A nanobody against a plant macro domain-containing protein

The surface covered by this nanobody consisted mostly of loops, bordered by a little helix and strand. It belonged to a macro domain-containing protein from a flowering plant (Mesangiospermae). All the structures and effects described here were computed, not measured.

Target sequence: MECDGKEVVFKLSENCVLKIVKGDITQWSVDGSSDAIVNPANKRMLGGGGADGAIHDAAGPQLRAACYEVPEVLPGVRCPTGEARITQGFNLPASHVVHAVGPVYNAKKNPKELLETAYRNSLRVAKENNIQYIAFTAISCGSFRYPLDEAASIAISMVNEFGKDFKEVHFVMFSDDTYTMWVNKAKGSSPDSPPSQQDRSSSTSSKTVKTGFFSKFNCFS

Starting nanobody: QVQLVESGGGLVQAGGSLRLSCAASESISSFHTMGWFRQAPGPEREFVATIFLRGGRTYYRNSVKGRFTISRDNAKNTVYLQMNNMKPEDTAVYYCAAARKGAKMNPNRYDYWGQGTQVTVSS

In silico complex, binder last:
């Protein structure tokens, strides 16, 4: 039996699934009509490095042109930290892009609240635009340096609370480490999982296990 | 071991019609995207048409819009390209392609390819 890409599926509700996938967000789509990817953008919305740069490259120059039309709310700021804006997806397979601005981890007070708000506003903006299938990267975990463990907890928590009105919510994780972290956090908060994962040994134990390093998933489904 | 088999190519007079078929060795619902590309003398395979198999969304190269139609038959695991009002410029080897992810117009995003079928449009 051959793995068809690394993917784990969780139920968020009777009508909504969460999928965590190892892959490239720029190739992600479901129906090409009511789907959106979430771009980890900066406040200017005019592209950057990492996933933001890859999304702009794949979408072609019309995406940057559309982003230029987003009104500045302050000089040089089209989308403040914690907020989200939506555009068409142009040459991307996904029909829309939700541009979400997460915090730079040590640049401001309350990075947790700002990251939570970025997820919540992404989901709200997508719902307001009749999006049924939405996919995230790991917001703020690239050059914004949000710690992966904390970011994963926030991401999973926010989609558990605010993502249940979608048909599918995906996390499309580029690296094995990010993928493994998100899968582990989702297992710990899954409604179908027993709560035994919280054996109170996490902070007093010297077991510093890098699950992504040693727990490669070969095949499951 | 996915196999895509094209058929229906051949010689046609300008203004005529042909229908290409692409039979897949597995259920086409297992793919996200299937499409048609063509290659005349030149360096690259040219996008012709694509279909997203969830929902049926289609995309076409501008020069074939209104003349060509991509469709599918899930029961037969087959995708079709109906080519009407054909022009000498449509002469090429036509390739069927499939992808498990969204691929749209970029041939480098397609995972599986057929062997190609020659289409020749005479004036």
């Amino acid at each position: 039996m051959e793995c068809d890409g690394k993917e784990v599926v969780f139920k968020l509700s009777e009508n909504c699934v969460l999928k965590i996938v190892k892959g490239d967000i720029t190739q992600w789509s479901v129906d090409g009509s009511s789907d959106a990817i979430v771009n980890p953008a900066n406040k200017r919305m005019l592209g950057g490095g990492g996933a933001d740069g890859a999304i702009h490259d794949a979408a072609g120059p019309q995406l940057r042109a559309a982003c230029y039309e987003v009104p500045e709310v302050l000089p040089g700021v089209r989308c403040p930290t914690g907020e989200a804006r939506i555009t068409q997806g142009f040459n991307l397979p996904a029909s829309h892009v939700v541009h979400a601005v997460g915090p730079v981890y040590n640049a401001k007070k309350n990075p947790k609240e700002l990251l939570e708000t970025a997820y919540r506003n992404s989901l709200r903006v997508a719902k307001e635009n009749n999006i049924q299938y939405i996919a995230f990267t790991a917001i703020s975990c690239g050059s914004f340096r949000y710690p992966l463990d904390e970011a994963a907890s926030i991401a999973i928590s926010m989609v558990n609370e605010f993502g249940k009105d979608f048909k599918e919510v995906h996390f499309v994780m580029f690296s094995d480490d990010t993928y493994t972290m998100w899968v582990n956090k989702a297992k710990g908060s899954s409604p179908d999982s027993p709560p035994s994962q919280q054996d109170r040994s996490s902070s007093t134990s010297s077991k510093t296990v890098k699950t992504g390093f040693f727990s490669k998933f070969n095949c499951f489904s | 071991q996915v196999q895509l088999v094209e058929s229906g190519g051949g010689l046609v007079q300008a203004g005529g019609s042909l229908r290409l078929s692409c039979a897949a060795s597995e259920s086409i619902s297992s793919f996200h995207t299937m499409g048609w590309f063509r290659q005349a003398p030149g360096p690259e395979r040219e996008f012709v048409a694509t279909i997203f198999l969830r929902g049926g969304r289609t995309y076409y190269r501008n020069s074939v819009k209104g003349r060509f139609t991509i469709s599918r038959d899930n029961a037969k695991n087959t995708v079709y390209l109906q080519m009407n009002n054909m022009k000498p410029e449509d002469t090429a080897v036509y390739y069927c392609a499939a992808a498990r992810k969204g691929a749209k117009m970029n041939p480098n995003r397609y995972d599986y390819w057929g062997q190609g079928t020659q289409v020749t449009v005479s004036s």

Residues were numbered sequentially along each chain, without an antibody numbering scheme. Each variant was made from, and compared with, the best design so far, which we will call the incumbent.

Variant 1. F52G and R57L were made together in the binder's CDR2. Phe52 had rested against target Gly32 and Pro93, and Arg57 had hydrogen-bonded to the backbone of that glycine. Predicted affinity fell sharply relative to the starting design, which remained the incumbent. The variant could not be placed reliably on the target. Losing the ring's packing or the hydrogen bond could have been responsible, but the two were not separated.

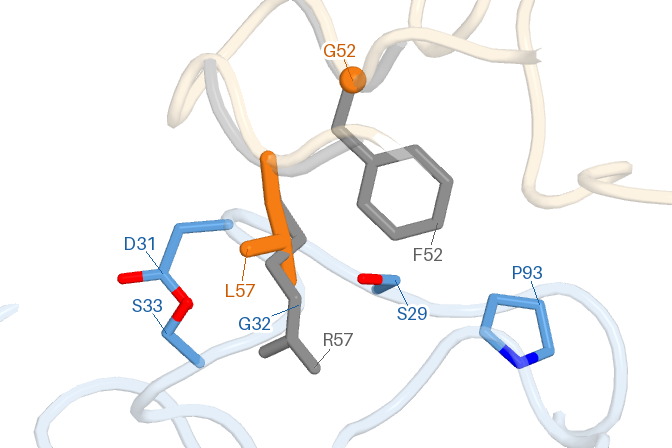
F52G and R57L, laid onto the earlier pose near target Gly32 and Pro93, with old side chains in gray, new ones in orange and target residues in blue. Throughout, dashed lines are the polar contacts of just the one model drawn; the text follows the consensus of the predictions, so the two can differ.

Variant 2. R54G replaced a CDR2 arginine that had lain against target Val30 and formed a salt bridge with target Glu168. Against the incumbent, the prediction was far worse, and no dependable pose emerged. Arginine offers a hydrocarbon stem for packing and a positive tip for pairing with a carboxylate, and glycine probably suffered because it supplied neither.

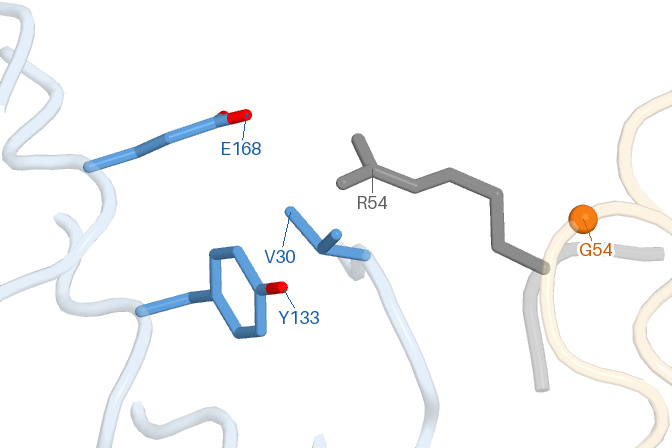
R54G beside target Val30, Tyr133 and Glu168.

Variant 3. R100P and G102K changed CDR3. Binder Arg100 had no lasting contact with the target, while Gly102 had made a backbone-to-backbone hydrogen bond with target Gln27. With these replacements, modelled binding went down steeply. The variant's position was uncertain. Proline might have bent the loop, or lysine might have obstructed the close approach of the two backbones.

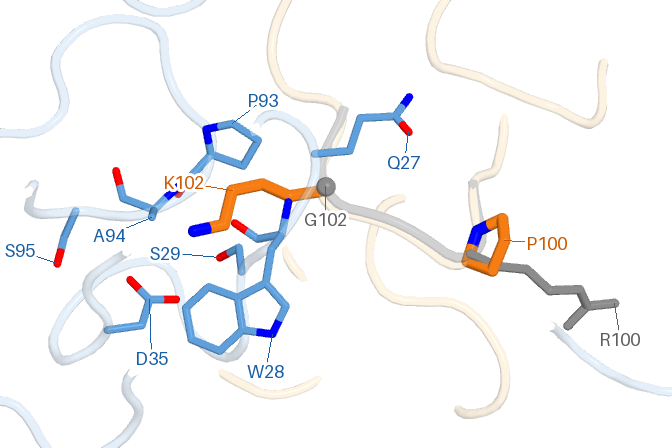
R100P and G102K, laid onto the earlier pose near target Gln27, Ser29 and Pro93.

Variant 4. Y59R replaced a CDR2 tyrosine that had only grazed target Gly32 and Pro93. In the computation, this variant seemed to bind much less strongly than the incumbent. It had no reliable pose, and the light contacts of the old tyrosine did not explain so large a loss.

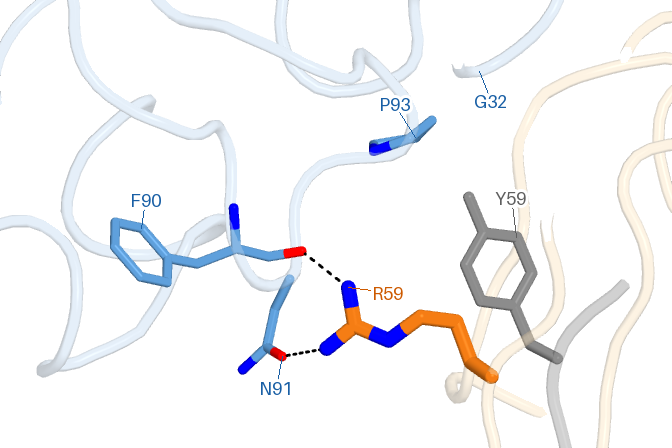
Y59R near target Gly32, Asn91 and Pro93.

Variant 5. G102S came with R109Y. Binder Gly102 had bonded to the backbone of target Gln27, while Arg109 had packed against that glutamine and hydrogen-bonded to target Thr26. Expected affinity decreased greatly, and the new contacts could not be established. Even serine's small side chain may have disturbed the backbone pairing, although the loss of the arginine could also have contributed.

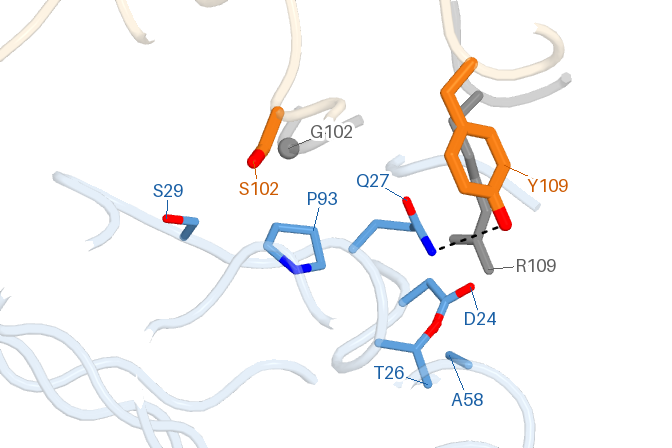
G102S and R109Y near target Thr26, Gln27 and Ser29.

Variant 6. F52Y added a hydroxyl to the CDR2 ring that had rested on target Gly32 and Pro93. Compared with the incumbent, the prediction was better, and this variant took its place. Tyr52 kept the old packing, also reached target Asp31, and hydrogen-bonded to the backbone of Pro93. Elsewhere, binder Arg54 now lay near the like charge of target Lys19. The gain probably came from giving a backbone carbonyl a partner while preserving the fit of the ring.

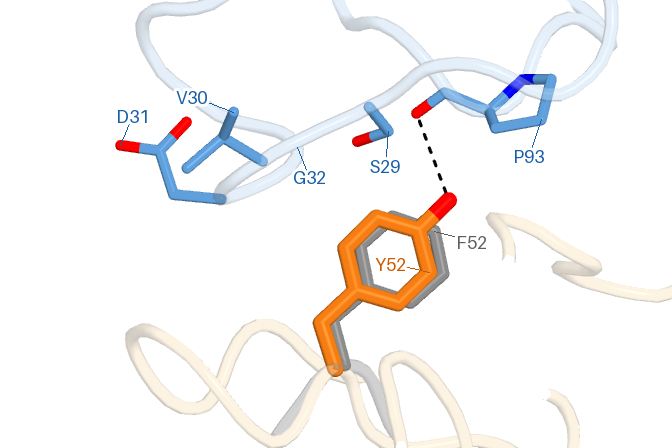
F52Y beside target Asp31, Gly32 and Pro93.

Variant 7. G102T, made in the design now carrying Tyr52, put a branched side chain where the binder's backbone had paired with target Gln27. Once it was made, predicted binding dropped a long way, leaving no trustworthy pose. As a lone replacement, it showed that this position was sensitive. The site probably required either glycine's small size or a backbone conformation that other residues adopt poorly.

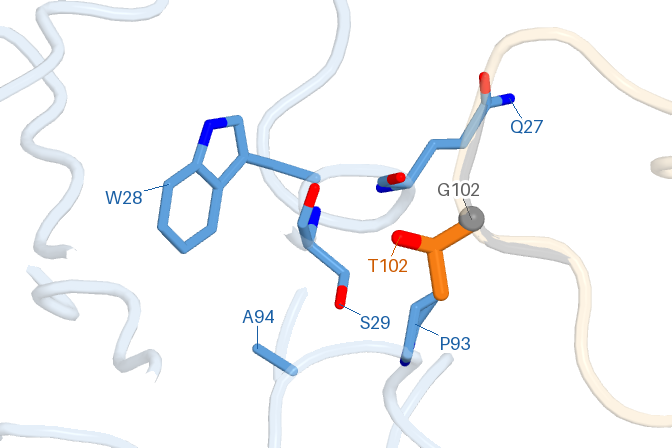
G102T, laid onto the earlier pose near target Gln27, Trp28 and Ser29.

Variant 8. R57Y replaced a CDR2 arginine that, in this incumbent, had only brushed target Asp31, Gly32 and Ser33. The modelled variant appeared to bind far less strongly. Tyr57 packed against target Ser29, Gly32 and Pro93, but the nanobody shifted. Binder His32 lost its hydrogen bond to the backbone of target Val30, and binder Arg109 lost its packing against target Gln27. Accommodating the ring apparently cost more elsewhere than it gained locally.

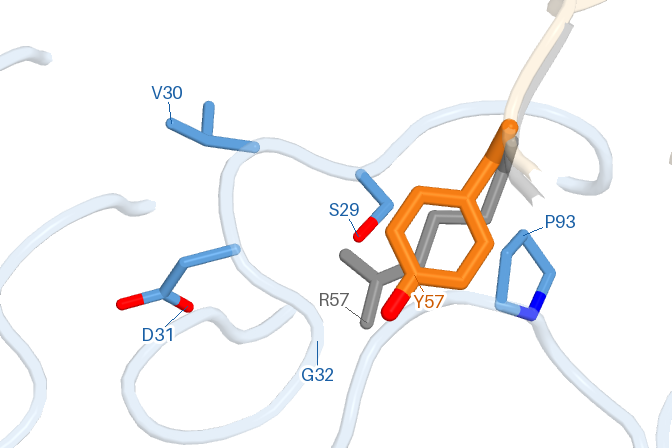
R57Y near target Ser29, Gly32 and Pro93, with the old binder laid onto the new pose.

Variant 9. R57E reversed the charge of the same arginine, which had skimmed target Asp31, Gly32 and Ser33. Computed affinity decreased relative to the incumbent. Glu57 touched those residues just as lightly, and binder Arg54 was no longer close to target Lys19. These contacts did not readily explain the decline, though repulsion between the new carboxylate and Asp31 was a possibility.

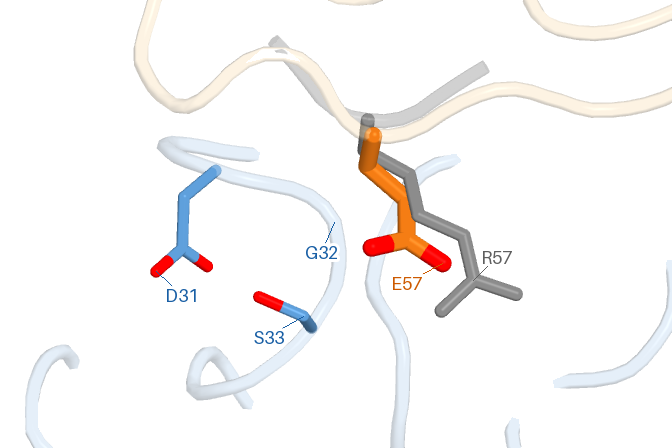
R57E beside target Asp31, Gly32 and Ser33.

Variant 10. Y59F in CDR2 was paired with M105Y in CDR3. Tyr59 had made glancing contact with target Gly32 and Pro93, and Met105 had no persistent target partner. Set against the incumbent, the pair was predicted to be better, and both replacements were carried forward. Phe59 made no steady contact, while Tyr105 just reached target Asn91. Such sparse contacts did not account for the gain, and neither replacement could be credited alone.

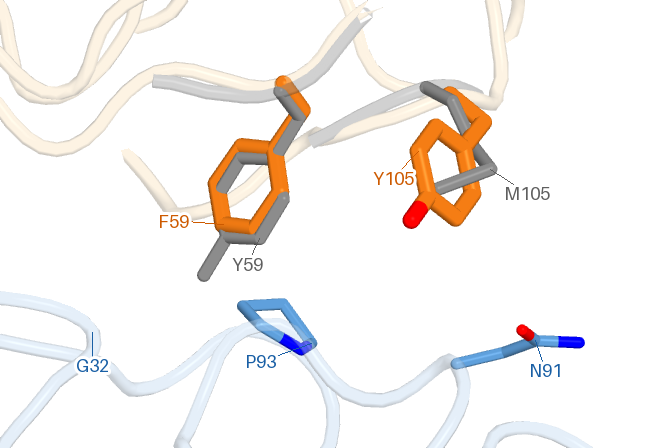
Y59F and M105Y near target Gly32, Asn91 and Pro93.

Variant 11. R54Q and G102A were made in the incumbent bearing Tyr52, Phe59 and Tyr105. Binder Arg54 had engaged target Val30 and Glu168, close to Lys19, and binder Gly102 had bonded to target Gln27. With both changed, expected binding went down heavily, and no convincing pose remained. Glutamine could not form the salt bridge, and alanine added a methyl group where the backbones met, so either might have done the damage.

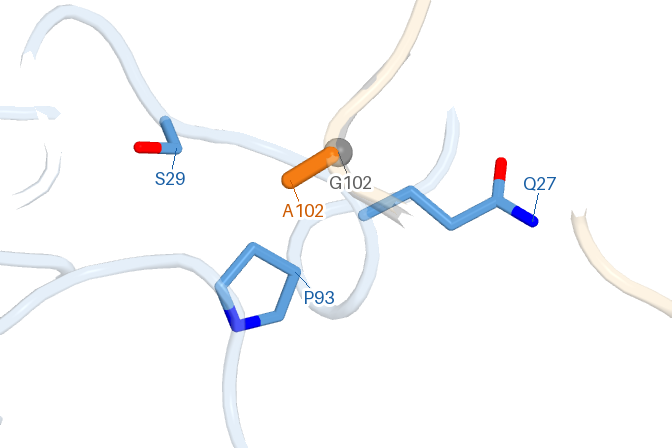
G102A, laid onto the earlier pose near target Gln27, Ser29 and Pro93.

Variant 12. G102K, this time alone, replaced the CDR3 glycine paired with target Gln27. The variant seemed, by prediction, to bind much more weakly than the incumbent, and its placement was unresolved. Lysine was thus damaging without the proline that had accompanied it in variant 3. As with threonine, the likely cause was crowding or a strained loop.

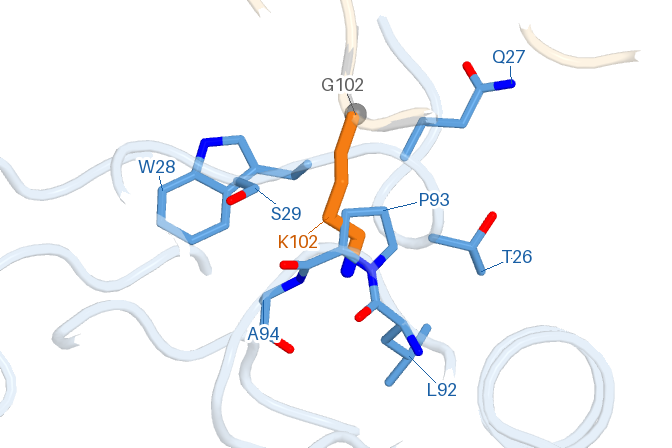
G102K, laid onto the earlier pose near target Gln27, Trp28, Leu92 and Pro93.

Variant 13. Y52N and R57N put two asparagines into CDR2. Tyr52 had packed against target Asp31, Gly32 and Pro93 and bonded to the proline's backbone, while Arg57, in this incumbent, had bonded to the backbone of Gly32. Predicted affinity was far lower, with no credible arrangement of the complex. Asparagine can make hydrogen bonds, but it may have been too short at either position, and it offered no ring for packing.

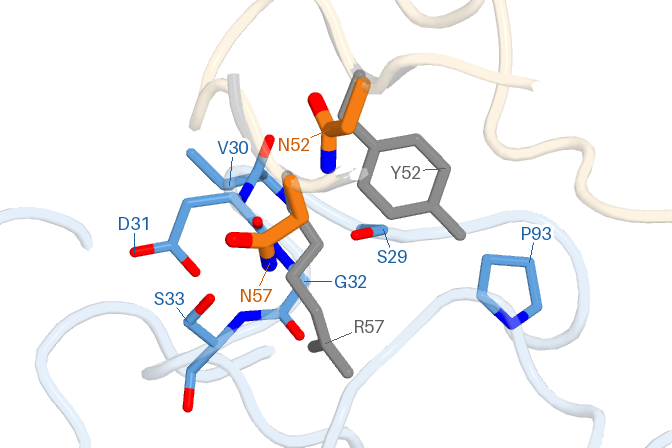
Y52N and R57N, laid onto the earlier pose near target Asp31, Gly32 and Pro93.

Variant 14. K104I replaced the CDR3 lysine that had hydrogen-bonded to the backbones of target Phe90 and Leu92. The computed result was far worse than the incumbent, and the variant could not be positioned with confidence. Although those target residues have hydrophobic side chains, the lysine's partners were their polar backbone groups. Isoleucine presumably failed because its side chain had no donor to offer them.

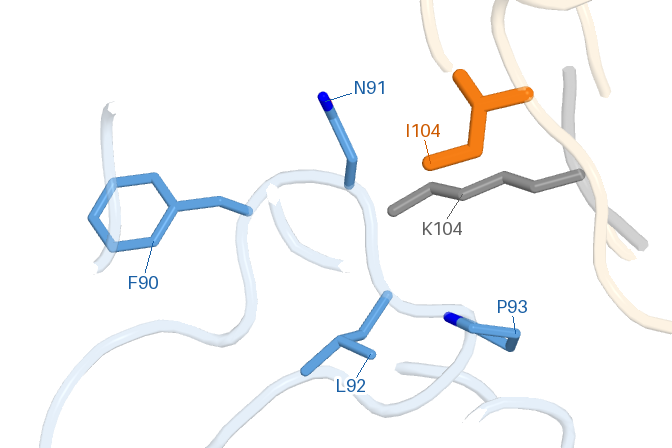
K104I beside target Phe90, Asn91, Leu92 and Pro93.

Variant 15. R100Y and R109H replaced two CDR3 arginines. Arg100 had scarcely reached target Phe220, and Arg109 had leaned on target Gln27. When both were made, predicted binding stayed about level, and the incumbent was retained. Tyr100 had no steady target contact, His109 kept the packing against Gln27, and binder Lys104 gained packing against target Leu92 and Pro93. Neither arginine appeared essential, although opposing effects could have cancelled.

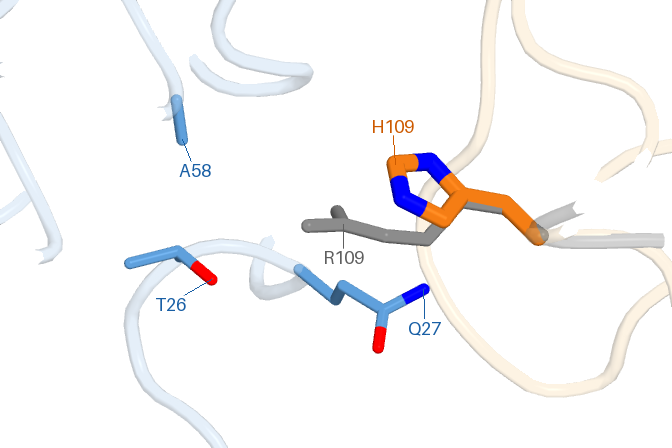
R109H near target Thr26, Gln27 and Ala58.

Variant 16. H32Q in CDR1 came with R54W in CDR2. Binder His32 had bonded to the backbones of target Ser29 and Val30 and packed against the serine, while Arg54 had contacted target Val30 and Glu168. In the model, the variant appeared to bind far less strongly than the incumbent, and it yielded no dependable pose. Tryptophan could not preserve the salt bridge, and glutamine may not have matched histidine's geometry, but their shares of the loss were unknown.

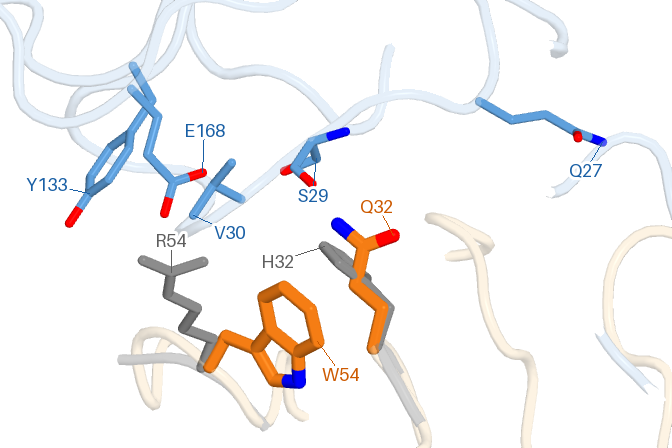
H32Q and R54W, laid onto the earlier pose near target Ser29, Val30 and Glu168.

Variant 17. R54K and K104Y changed the binder arginine that had paired with target Glu168 and the binder lysine that had bonded to the backbones of target Phe90 and Leu92. Modelled affinity decreased sharply, and the new contacts remained uncertain. Tyrosine may have fitted poorly where lysine's slender chain had reached the target loop. Position 54 kept its positive charge, but this pair could not show whether lysine was an adequate substitute there.

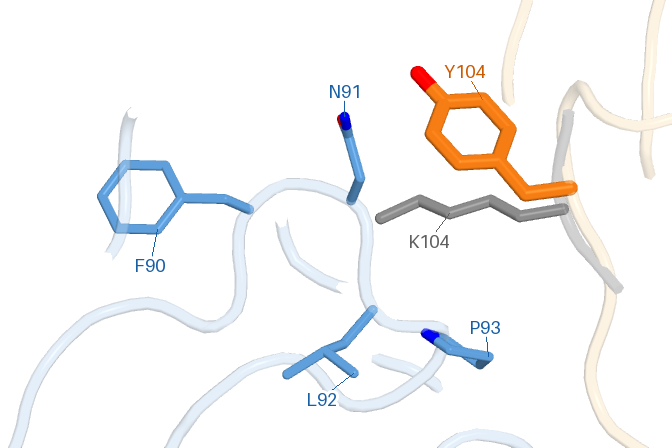
K104Y, laid onto the earlier pose near target Phe90, Leu92 and Pro93.

The best design overall was variant 10, which carried F52Y, Y59F and M105Y. It was predicted to bind far better than the starting nanobody, with moderate confidence in the modelled interface.

Final nanobody: QVQLVESGGGLVQAGGSLRLSCAASESISSFHTMGWFRQAPGPEREFVATIYLRGGRTFYRNSVKGRFTISRDNAKNTVYLQMNNMKPEDTAVYYCAAARKGAKYNPNRYDYWGQGTQVTVSS

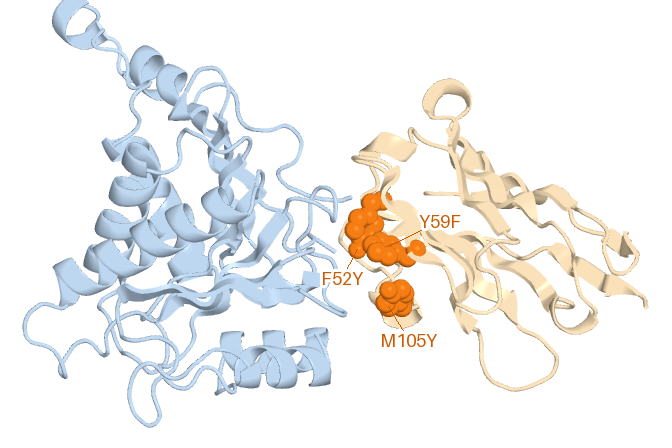
The whole final complex, with the target in pale blue, the binder in pale orange and the side chains introduced by F52Y, Y59F and M105Y as orange spheres.

So what did this target want from a binder? The predictions favored hydrogen bonds to its exposed backbone, supported by close packing. At binder position 52 they preferred tyrosine, whose ring lay against the target loops while its hydroxyl could reach the backbone of Pro93. They favored keeping glycine at binder position 102 to pair with target Gln27, lysine at 104 to bond to target Phe90 and Leu92, and arginine at 54 to cover target Val30 and pair with Glu168. Binder His32 and Arg57 also bonded to target backbone, and binder Lys101 packed against target Gln27 and Phe220, although His32 was never changed alone and Lys101 was never changed at all.

At the margins, the predictions favored binder Phe59 and Tyr105 as a pair and tolerated Tyr100 with His109. They argued against adding a side chain at 102, removing the one at 54, or putting a hydrophobic residue at 104, and likewise against tyrosine or glutamate at 57 and arginine at 59.